Student: A glutamate sits on a loop between two helices of our target, a MarR family transcriptional regulator from Micrococcales, facing two arginines of a two-helix minibinder.

The target is: MSEARGGPGAGHGGHGATDPAELLMRAARTLRRRSAEALAPWELSPHHVRALRVVCAGAGGGETRLSDVAAALRIAPRSATEVVDVLEARGLVERSPSALDRRAVVVRPTAEGERVRAAVERHRAEQSASFLGALTPEERDTLAELLRKVLDE

The starting binder is: KMSKKEKKKKEKELKKLFKKYFKLFKKYVKLARKIRKSGGDNASPKEIEEFYDVFDEMYDVYLEIMDIDQ

Predicted complex (target, then binder):
Amino acid sequence: MSEARGGPGAGHGGHGATDPAELLMRAARTLRRRSAEALAPWELSPHHVRALRVVCAGAGGGETRLSDVAAALRIAPRSATEVVDVLEARGLVERSPSALDRRAVVVRPTAEGERVRAAVERHRAEQSASFLGALTPEERDTLAELLRKVLDE
Amino acid sequence: KMSKKEKKKKEKELKKLFKKYFKLFKKYVKLARKIRKSGGDNASPKEIEEFYDVFDEMYDVYLEIMDIDQ
């Protein structure tokens, strides 16, 4: 068996329209538009959805404090107050004093908050699946693997 | 791992980013409400494009905040 000849083709690496990096940017733009459509009816942002998820995850066992929300969002405690204010105004969470320290603020989901968290997560998952609908399950797995390599994960 | 100087610089950056984020969030909500008031399908193409642009910019800031401690 002869050695394979390695050599560049005659062309150059300037094929912008077929460039994988450019295609990824275009794909990301499309997914962001779908995310905007999914979140706008709830008037929620990615940070607010993340906060709601954290609050809902803590509802079964213990107290979720305002500081826990801040940590999960990687923001200052005062900034977390603004996020929680939005959620509370929408009827998705409620505040109460901590049973352990009445000066501490505990945040709990309402029944509507639990329902909205699940609906938002489902809609976002459906939008992702619809966007990738031209791919087989195997192709989606391969794409995820390749993207993890590129993102150094 | 990070020096005290690096932590203080990061905290200052995070405060700036969140301030920007919340300004964009308010604008996003305002645009979403305006489009909904127009009935969605009757909203101007310009307003719809502005809505997507604001959301996109807000999402970029969100990702930047989430990446800053990595």
């Amino acid at each position: 068996m002869s050695e394979a000849r390695g050599g560049p083709g005659a062309g150059h690496g300037g094929h912008g329209a077929t460039d994988p990096a450019e295609l990824l940017m275009r794909a990301a733009r499309t997914l962001r538009r779908r995310s905007a459509e999914a979140l706008a009816p709830w008037e929620l942002s990615p940070h607010h959805v993340r906060a709601l998820r954290v609050v809902c995850a803590g509802a079964g066992g213990g107290e979720t404090r305002l500081s826990d929300v801040a940590a999960a969002l990687r923001i200052a405690p005062r900034s977390a107050t603004e996020v929680v204010d939005v959620l509370e105004a929408r009827g998705l969470v409620e505040r109460s004093p901590s049973a352990l320290d009445r000066r501490a603020v505990v945040v709990r989901p309402t029944a509507e908050g639990e329902r909205v968290r699940a609906a938002v997560e489902r809609h976002r998952a459906e939008q992702s699946a619809s966007f990738l609908g031209a791919l087989t399950p195997e192709e989606r797995d391969t794409l995820a693997e390749l993207l993890r390599k590129v993102l150094d994960e | 791992k990070m020096s005290k100087k690096e932590k203080k610089k990061k905290e200052k950056e995070l405060k700036k980013l969140f301030k920007k984020y919340f300004k964009l969030f308010k604008k996003y909500v305002k645009l979403a409400r305006k489009i909904r008031k127009s009935g969605g399908d009757n909203a101007s193409p310009k307003e719809i494009e502005e809505f997507y642009d604001v959301f996109d910019e807000m999402y970029d800031v969100y990702l930047e905040i989430m990446d800053i401690d990595q």

Tutor: Structures and binding verdicts alike come from computation, not measurement. Replaced residues are the binder's, and their partners are the target's. Each candidate is built on the incumbent, the best design so far, and compared with it.

Student: Take Phe22→Met, Phe25→Trp and Asp56→Ser. Phe22 touches Glu82 and Val86, Phe25 lies against Leu44, Ser45, His48 and Val86, and Asp56 forms a salt bridge with Arg32. Is this an improvement?

Tutor: Yes, a predicted improvement, and the new incumbent. Met22 meets His48, Ser56 hydrogen-bonds to Arg32, and Trp25 hydrogen-bonds to the backbone of that loop glutamate, Glu43. Tryptophan's ring NH, which phenylalanine lacks, may help, though no replacement is isolated.

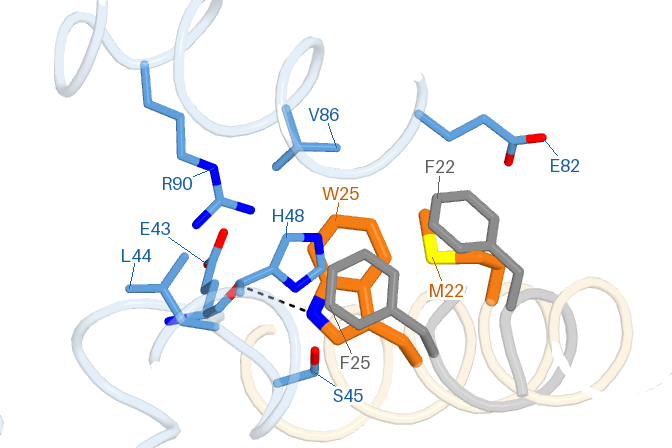
Phe25→Trp and Phe22→Met near target Glu43, His48 and Val86, with old side chains gray, new ones orange and target residues blue. Throughout, dashed lines are the polar contacts of just the one model drawn; the text follows the consensus of the predictions, so the two can differ.

Student: Do Tyr28→Phe, Val29→His and Ile68→Gln damage the interface? Tyr28 hydrogen-bonds to the Ala36 and Ala40 backbones, Val29 touches Glu43, and Ile68 makes a backbone hydrogen bond with Arg74.

Tutor: Yes, predicted binding suffers badly, and no reliable pose emerges. Losing the tyrosine hydroxyl or crowding Glu43 could be responsible.

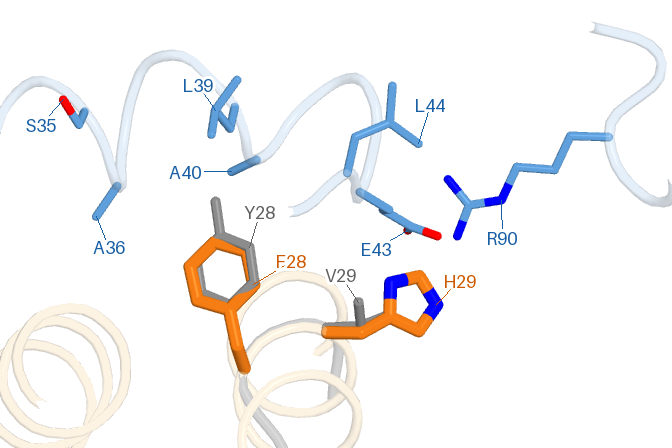
Tyr28→Phe and Val29→His, laid onto the earlier pose, near target Ala36, Ala40 and Glu43.

Student: Should Trp25→Phe, Met58→Ser and Met66→Trp increase affinity? Trp25 holds the Glu43 backbone, Met58 touches Ser45, and Met66 touches Arg74.

Tutor: No, a large decrease is expected, with no trustworthy placement. The starting binder docks with Phe25, so I suspect the methionine replacements more.

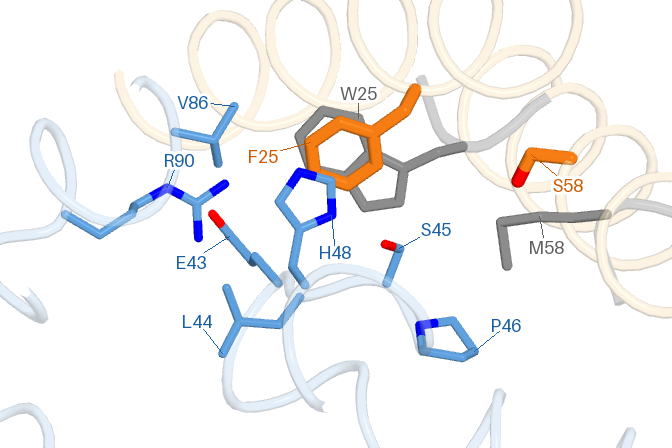
Trp25→Phe and Met58→Ser near target Glu43, Ser45 and Pro46.

Student: What affinity change is expected from Arg33→Asn, Arg36→His and Phe55→Val? Both binder arginines pair with Glu43, while Phe55 covers Ser35, Ala36 and Leu39.

Tutor: A steep predicted decrease, leaving the pose uncertain. Removing both positive charges while shrinking a hydrophobic side chain probably costs too much.

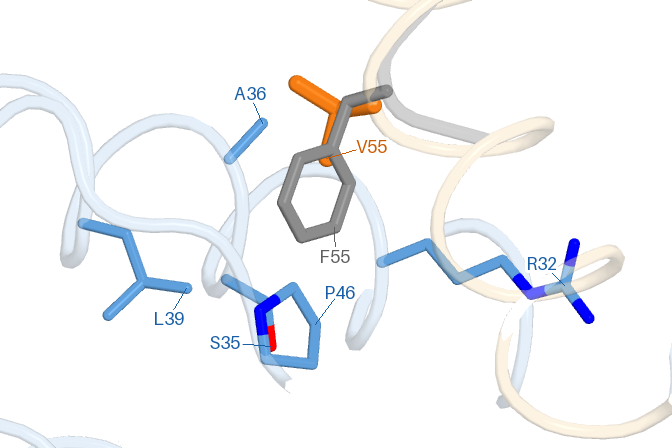
Phe55→Val, laid onto the earlier pose, beside target Ser35, Ala36 and Leu39.

Student: Do Phe18→Met, Tyr28→Phe and Ala32→His improve on the incumbent? Phe18 rests on Ile75, Ser79, Glu82 and Val83, Tyr28 bonds to the two alanines, and Ala32 grazes Ala40.

Tutor: No, the prediction is a big step backward. Met18 leaves that patch for His47, Phe28 loses the hydrogen bonds, and His32 touches Glu37 and Ala40. Two anchors seem to loosen together.

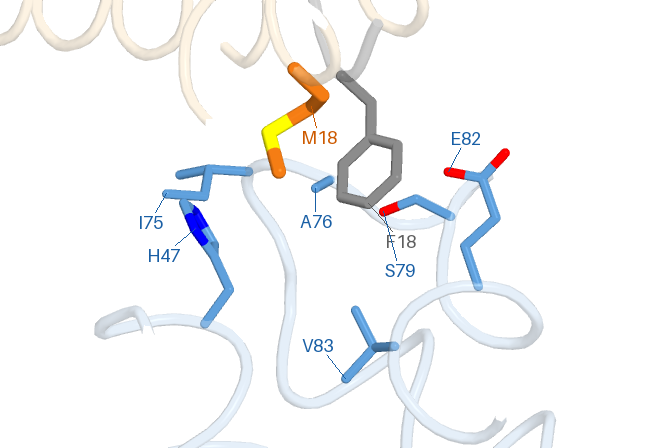
Phe18→Met among target His47, Ile75, Ser79, Glu82 and Val83.

Student: Would Leu14→Arg, Tyr21→Ser and Met22→Ser harm the interface? Leu14 brushes Arg74, Tyr21 stacks against and hydrogen-bonds to Ser45 and His47, and Met22 touches His48.

Tutor: No, predicted binding benefits, and this becomes the incumbent. Arg14 lies along Arg74 and Ile75, Ser21 keeps a hydrogen bond to His47, and Ser22 just reaches Glu82. The binder's Phe18 gains His47, so smaller neighbours may let it settle better.

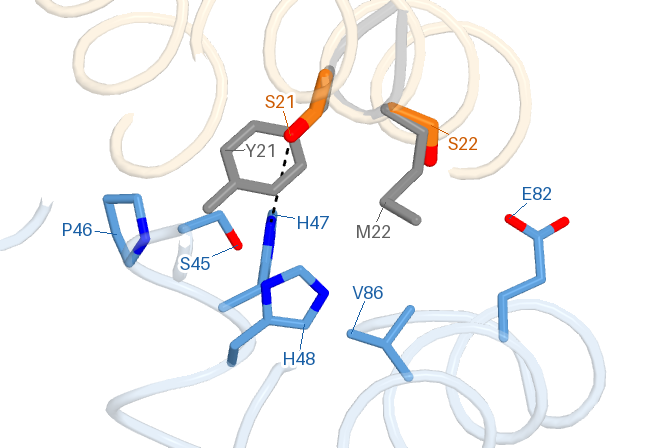
Tyr21→Ser and Met22→Ser near target Ser45, His47, His48 and Glu82.

Student: Is affinity expected to rise with Lys4→Pro, Ser22→Met and Met66→Phe? Lys4 has no steady partner, Ser22 grazes Glu82, and Met66 now touches Leu73 and Arg74.

Tutor: No real change is expected, so the incumbent stays. Pro4 remains uninvolved, Met22 regains His48, and Phe66 adds Arg50. The binder's Arg14 loses Ile75, perhaps offsetting the gains.

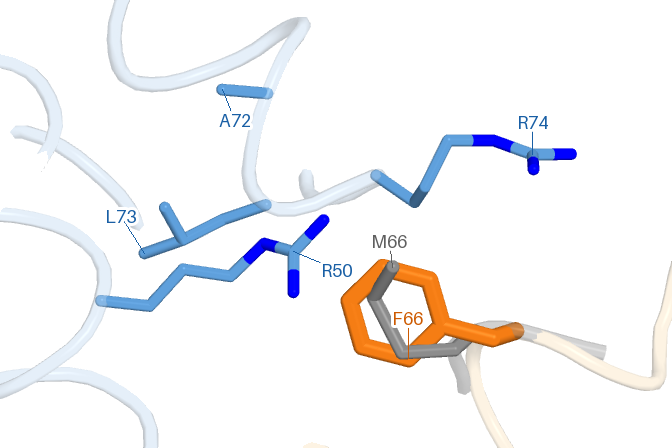
Met66→Phe beside target Arg50, Leu73 and Arg74.

Student: What is expected from Arg14→Ile, Ser22→Tyr and Tyr59→Glu? Arg14 lines Arg74 and Ile75, Ser22 skims Glu82, and Tyr59 rests on Pro46.

Tutor: A large predicted drop in affinity. The pose shifts, with Ile14 at Arg78 and Ser79, Tyr22 lacking a steady partner, and Glu59 pairing with Arg32. That salt bridge apparently cannot repay the lost packing, including binder Phe18's hold on His47 and Ile75.

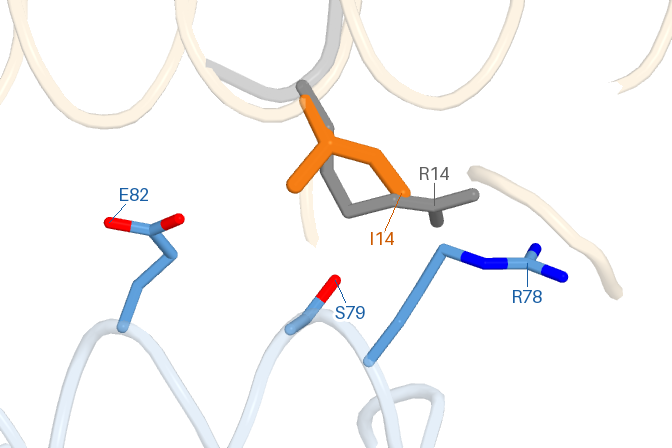
Arg14→Ile near target Arg78, Ser79 and Glu82, with the old binder laid onto the new pose.

Student: Are Ser22→Met, Tyr28→Trp and Met66→Phe an improvement? The old residues meet Glu82, the two alanines, and Leu73 and Arg74, respectively.

Tutor: No, they are predicted to be on par. Met22 and Phe66 behave as before, while Trp28 gives up the hydrogen bonds but adds Leu39 and Glu43. Broader packing may compensate in a way phenylalanine cannot.

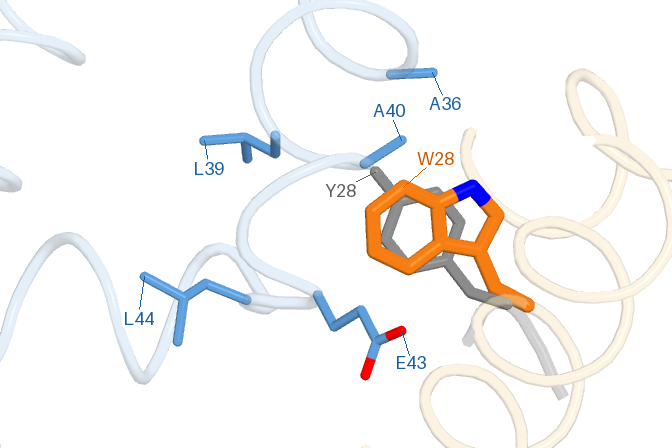
Tyr28→Trp against target Ala36, Leu39, Ala40 and Glu43.

Student: Do Phe55→Val, Met58→Leu and Tyr59→Asp hurt? Phe55 covers Ser35, Ala36 and Leu39, Met58 spans Ser45 and Pro46, and Tyr59 also touches Pro46.

Tutor: Yes, modelled binding suffers severely, with no dependable pose. Losing two rings probably strips cover from this largely nonpolar patch.

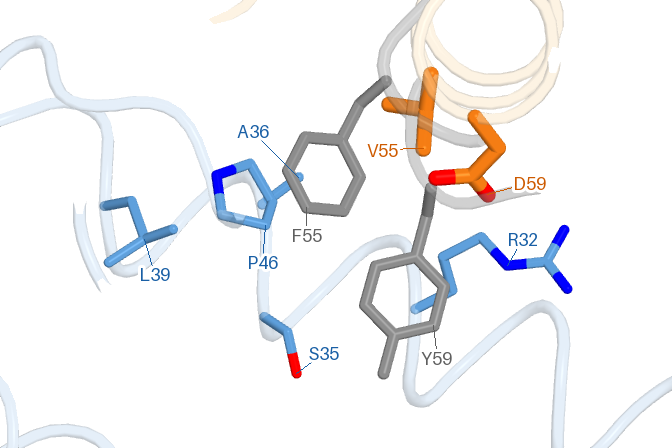
Phe55→Val and Tyr59→Asp near target Ala36, Leu39 and Pro46.

Student: Should Ser22→Met, Arg36→Lys and Met66→Phe raise affinity? Ser22 and Met66 have their same partners, and Arg36 bonds to Glu43 and the Ala40 backbone.

Tutor: No, no change is expected. Met22 reaches His48 and Phe66 reaches Arg50, while Lys36 makes no lasting contact. The binder's Arg33 may be partner enough for Glu43.

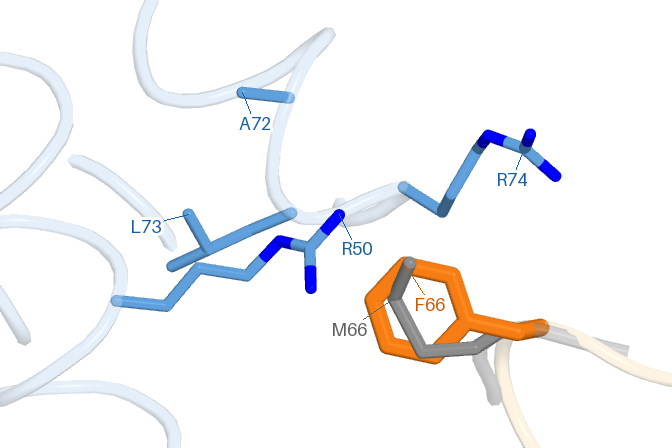
Met66→Phe near target Arg50, Ala72, Leu73 and Arg74.

Student: What change is expected from Tyr28→Ile, Leu63→Gln and Met66→Ser? Tyr28 bonds to the alanines, Leu63 brushes Arg32, and Met66 lies on Leu73 and Arg74.

Tutor: A large predicted decrease, without a credible pose. Isoleucine and serine are probably too short to preserve those contacts.

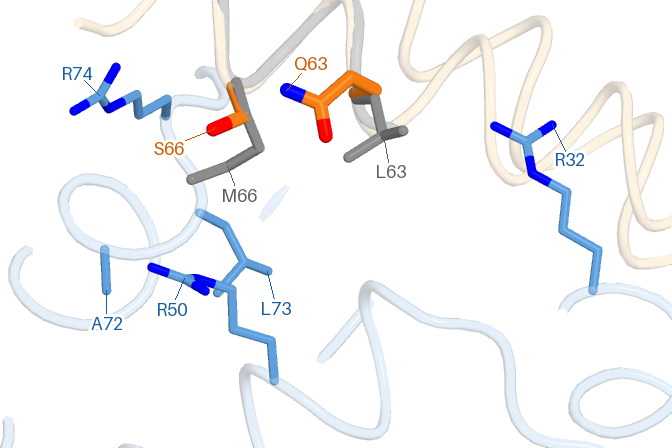
Met66→Ser and Leu63→Gln, laid onto the earlier pose, near target Arg32, Leu73 and Arg74.

Student: Do Tyr28→Trp, Arg36→Lys and Met66→Phe beat the incumbent? At stake are the bonds to the alanines and Glu43, and packing on Leu73 and Arg74.

Tutor: No, the prediction is level. Trp28 spreads out again, Lys36 disengages, and Phe66 trades Leu73 for Arg50. New packing may balance the lost bonds.

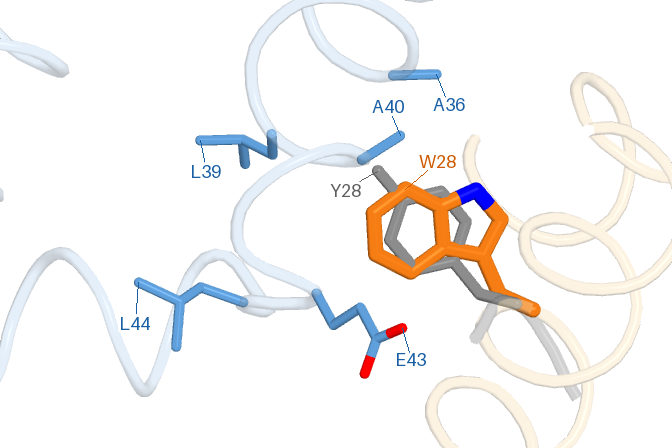
Tyr28→Trp beside target Ala36, Leu39 and Ala40.

Student: Would Lys15→Gln, Tyr28→Trp and Arg36→Lys damage the interface? Lys15 touches Ala76, and the other two hold the alanines and Glu43.

Tutor: No, predicted binding holds without improving. Gln15 only skims Ala76, Trp28 packs broadly, and Lys36 stays free. Since Met66 is retained, Phe66 seems unnecessary for tolerating that pair.

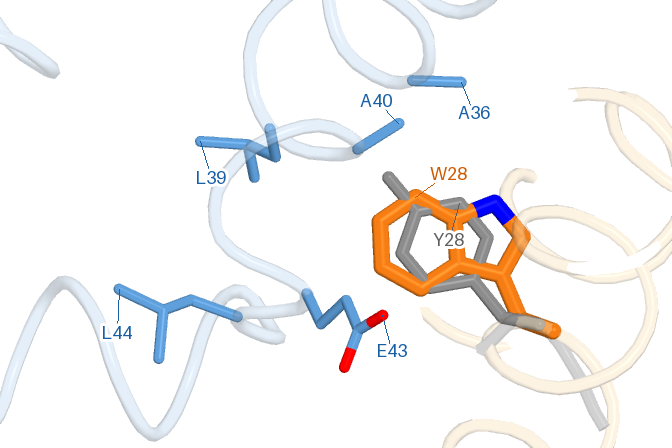
Tyr28→Trp near target Leu39, Ala40 and Glu43.

Student: Is an increase expected from Ser22→Met, Ala32→Val and Arg36→Lys? Ser22 grazes Glu82, Ala32 grazes Ala40, and Arg36 pairs with Glu43.

Tutor: No, expected affinity stays about the same. Met22 touches His47 and His48, Val32 meets Ala40, and Lys36 hardly reaches Glu43. These contacts look secondary.

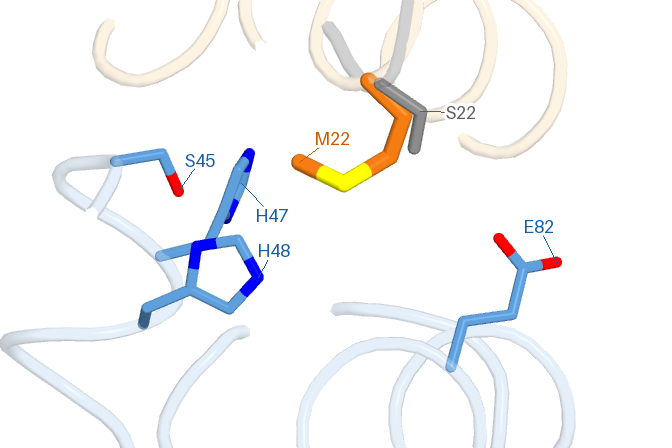
Ser22→Met near target His47, His48 and Glu82.

Student: What is expected from Arg14→Met, Met58→Tyr and Tyr59→Leu? Arg14 lines Arg74 and Ile75, Met58 touches Ser45 and Pro46, and Tyr59 shares Pro46.

Tutor: A sharp fall in predicted affinity, and no convincing pose. Reshaping both side chains over the proline may spoil the fit.

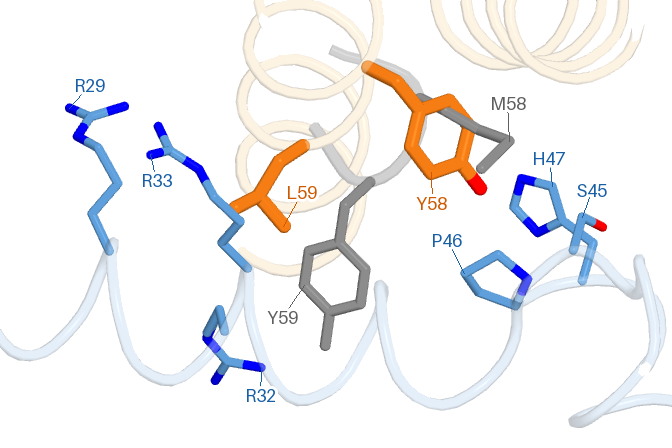
Met58→Tyr and Tyr59→Leu near target Ser45, Pro46 and His47.

Student: Are Ser21→Met, Phe55→Leu and Met58→Leu an improvement? Ser21 bonds to His47, Phe55 covers Ser35, Ala36 and Leu39, and Met58 spans Ser45 and Pro46.

Tutor: No, they are predicted to be far worse, with placement unresolved. Methionine cannot copy serine's hydroxyl bond, and the leucines suggest that hydrophobicity without the matching shape falls short.

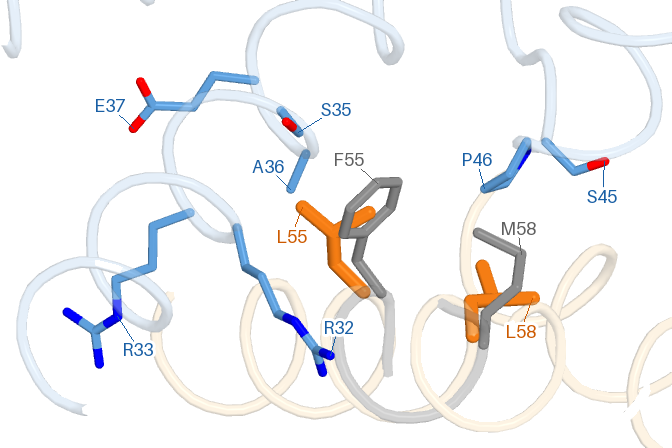
Phe55→Leu and Met58→Leu, laid onto the earlier pose, near target Ala36, Ser45 and Pro46.

Student: Which design comes out best?

Tutor: The sixth candidate, carrying Leu14→Arg, Tyr21→Ser, Phe22→Ser, Phe25→Trp and Asp56→Ser relative to the start. It is predicted to bind better, through a confidently modelled interface.

Its sequence is: KMSKKEKKKKEKERKKLFKKSSKLWKKYVKLARKIRKSGGDNASPKEIEEFYDVFSEMYDVYLEIMDIDQ

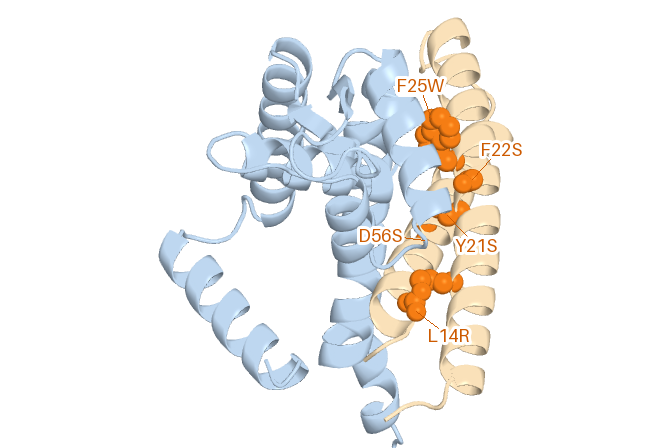
The final complex, target pale blue and binder pale orange, with side chains that differ from the start as orange spheres.

Student: So what does this target want?

Tutor: Replacements come in groups, so individual roles are inferred. On the binder's first helix, the predictions favor Phe18 over Ile75 and Val83, Trp25 at the Glu43 loop, and tyrosine or tryptophan at 28 over the alanines. They also favor a long side chain like Arg14, a small hydrogen-bonding one like Ser21, and binder Arg33 opposite Glu43.

On the second helix, they favor Phe55 against Leu39, Met58 and Tyr59 over Pro46, Ser56 and Asp60 toward Arg32, and methionine or phenylalanine at 66 by Arg74. Binder position 22 accepts serine or methionine, and 36 accepts lysine.

They weigh against shrinking the rings at 18, 28, 55 and 59, replacing Met58, or removing both positive charges facing Glu43. Every candidate that does so is predicted to bind far worse.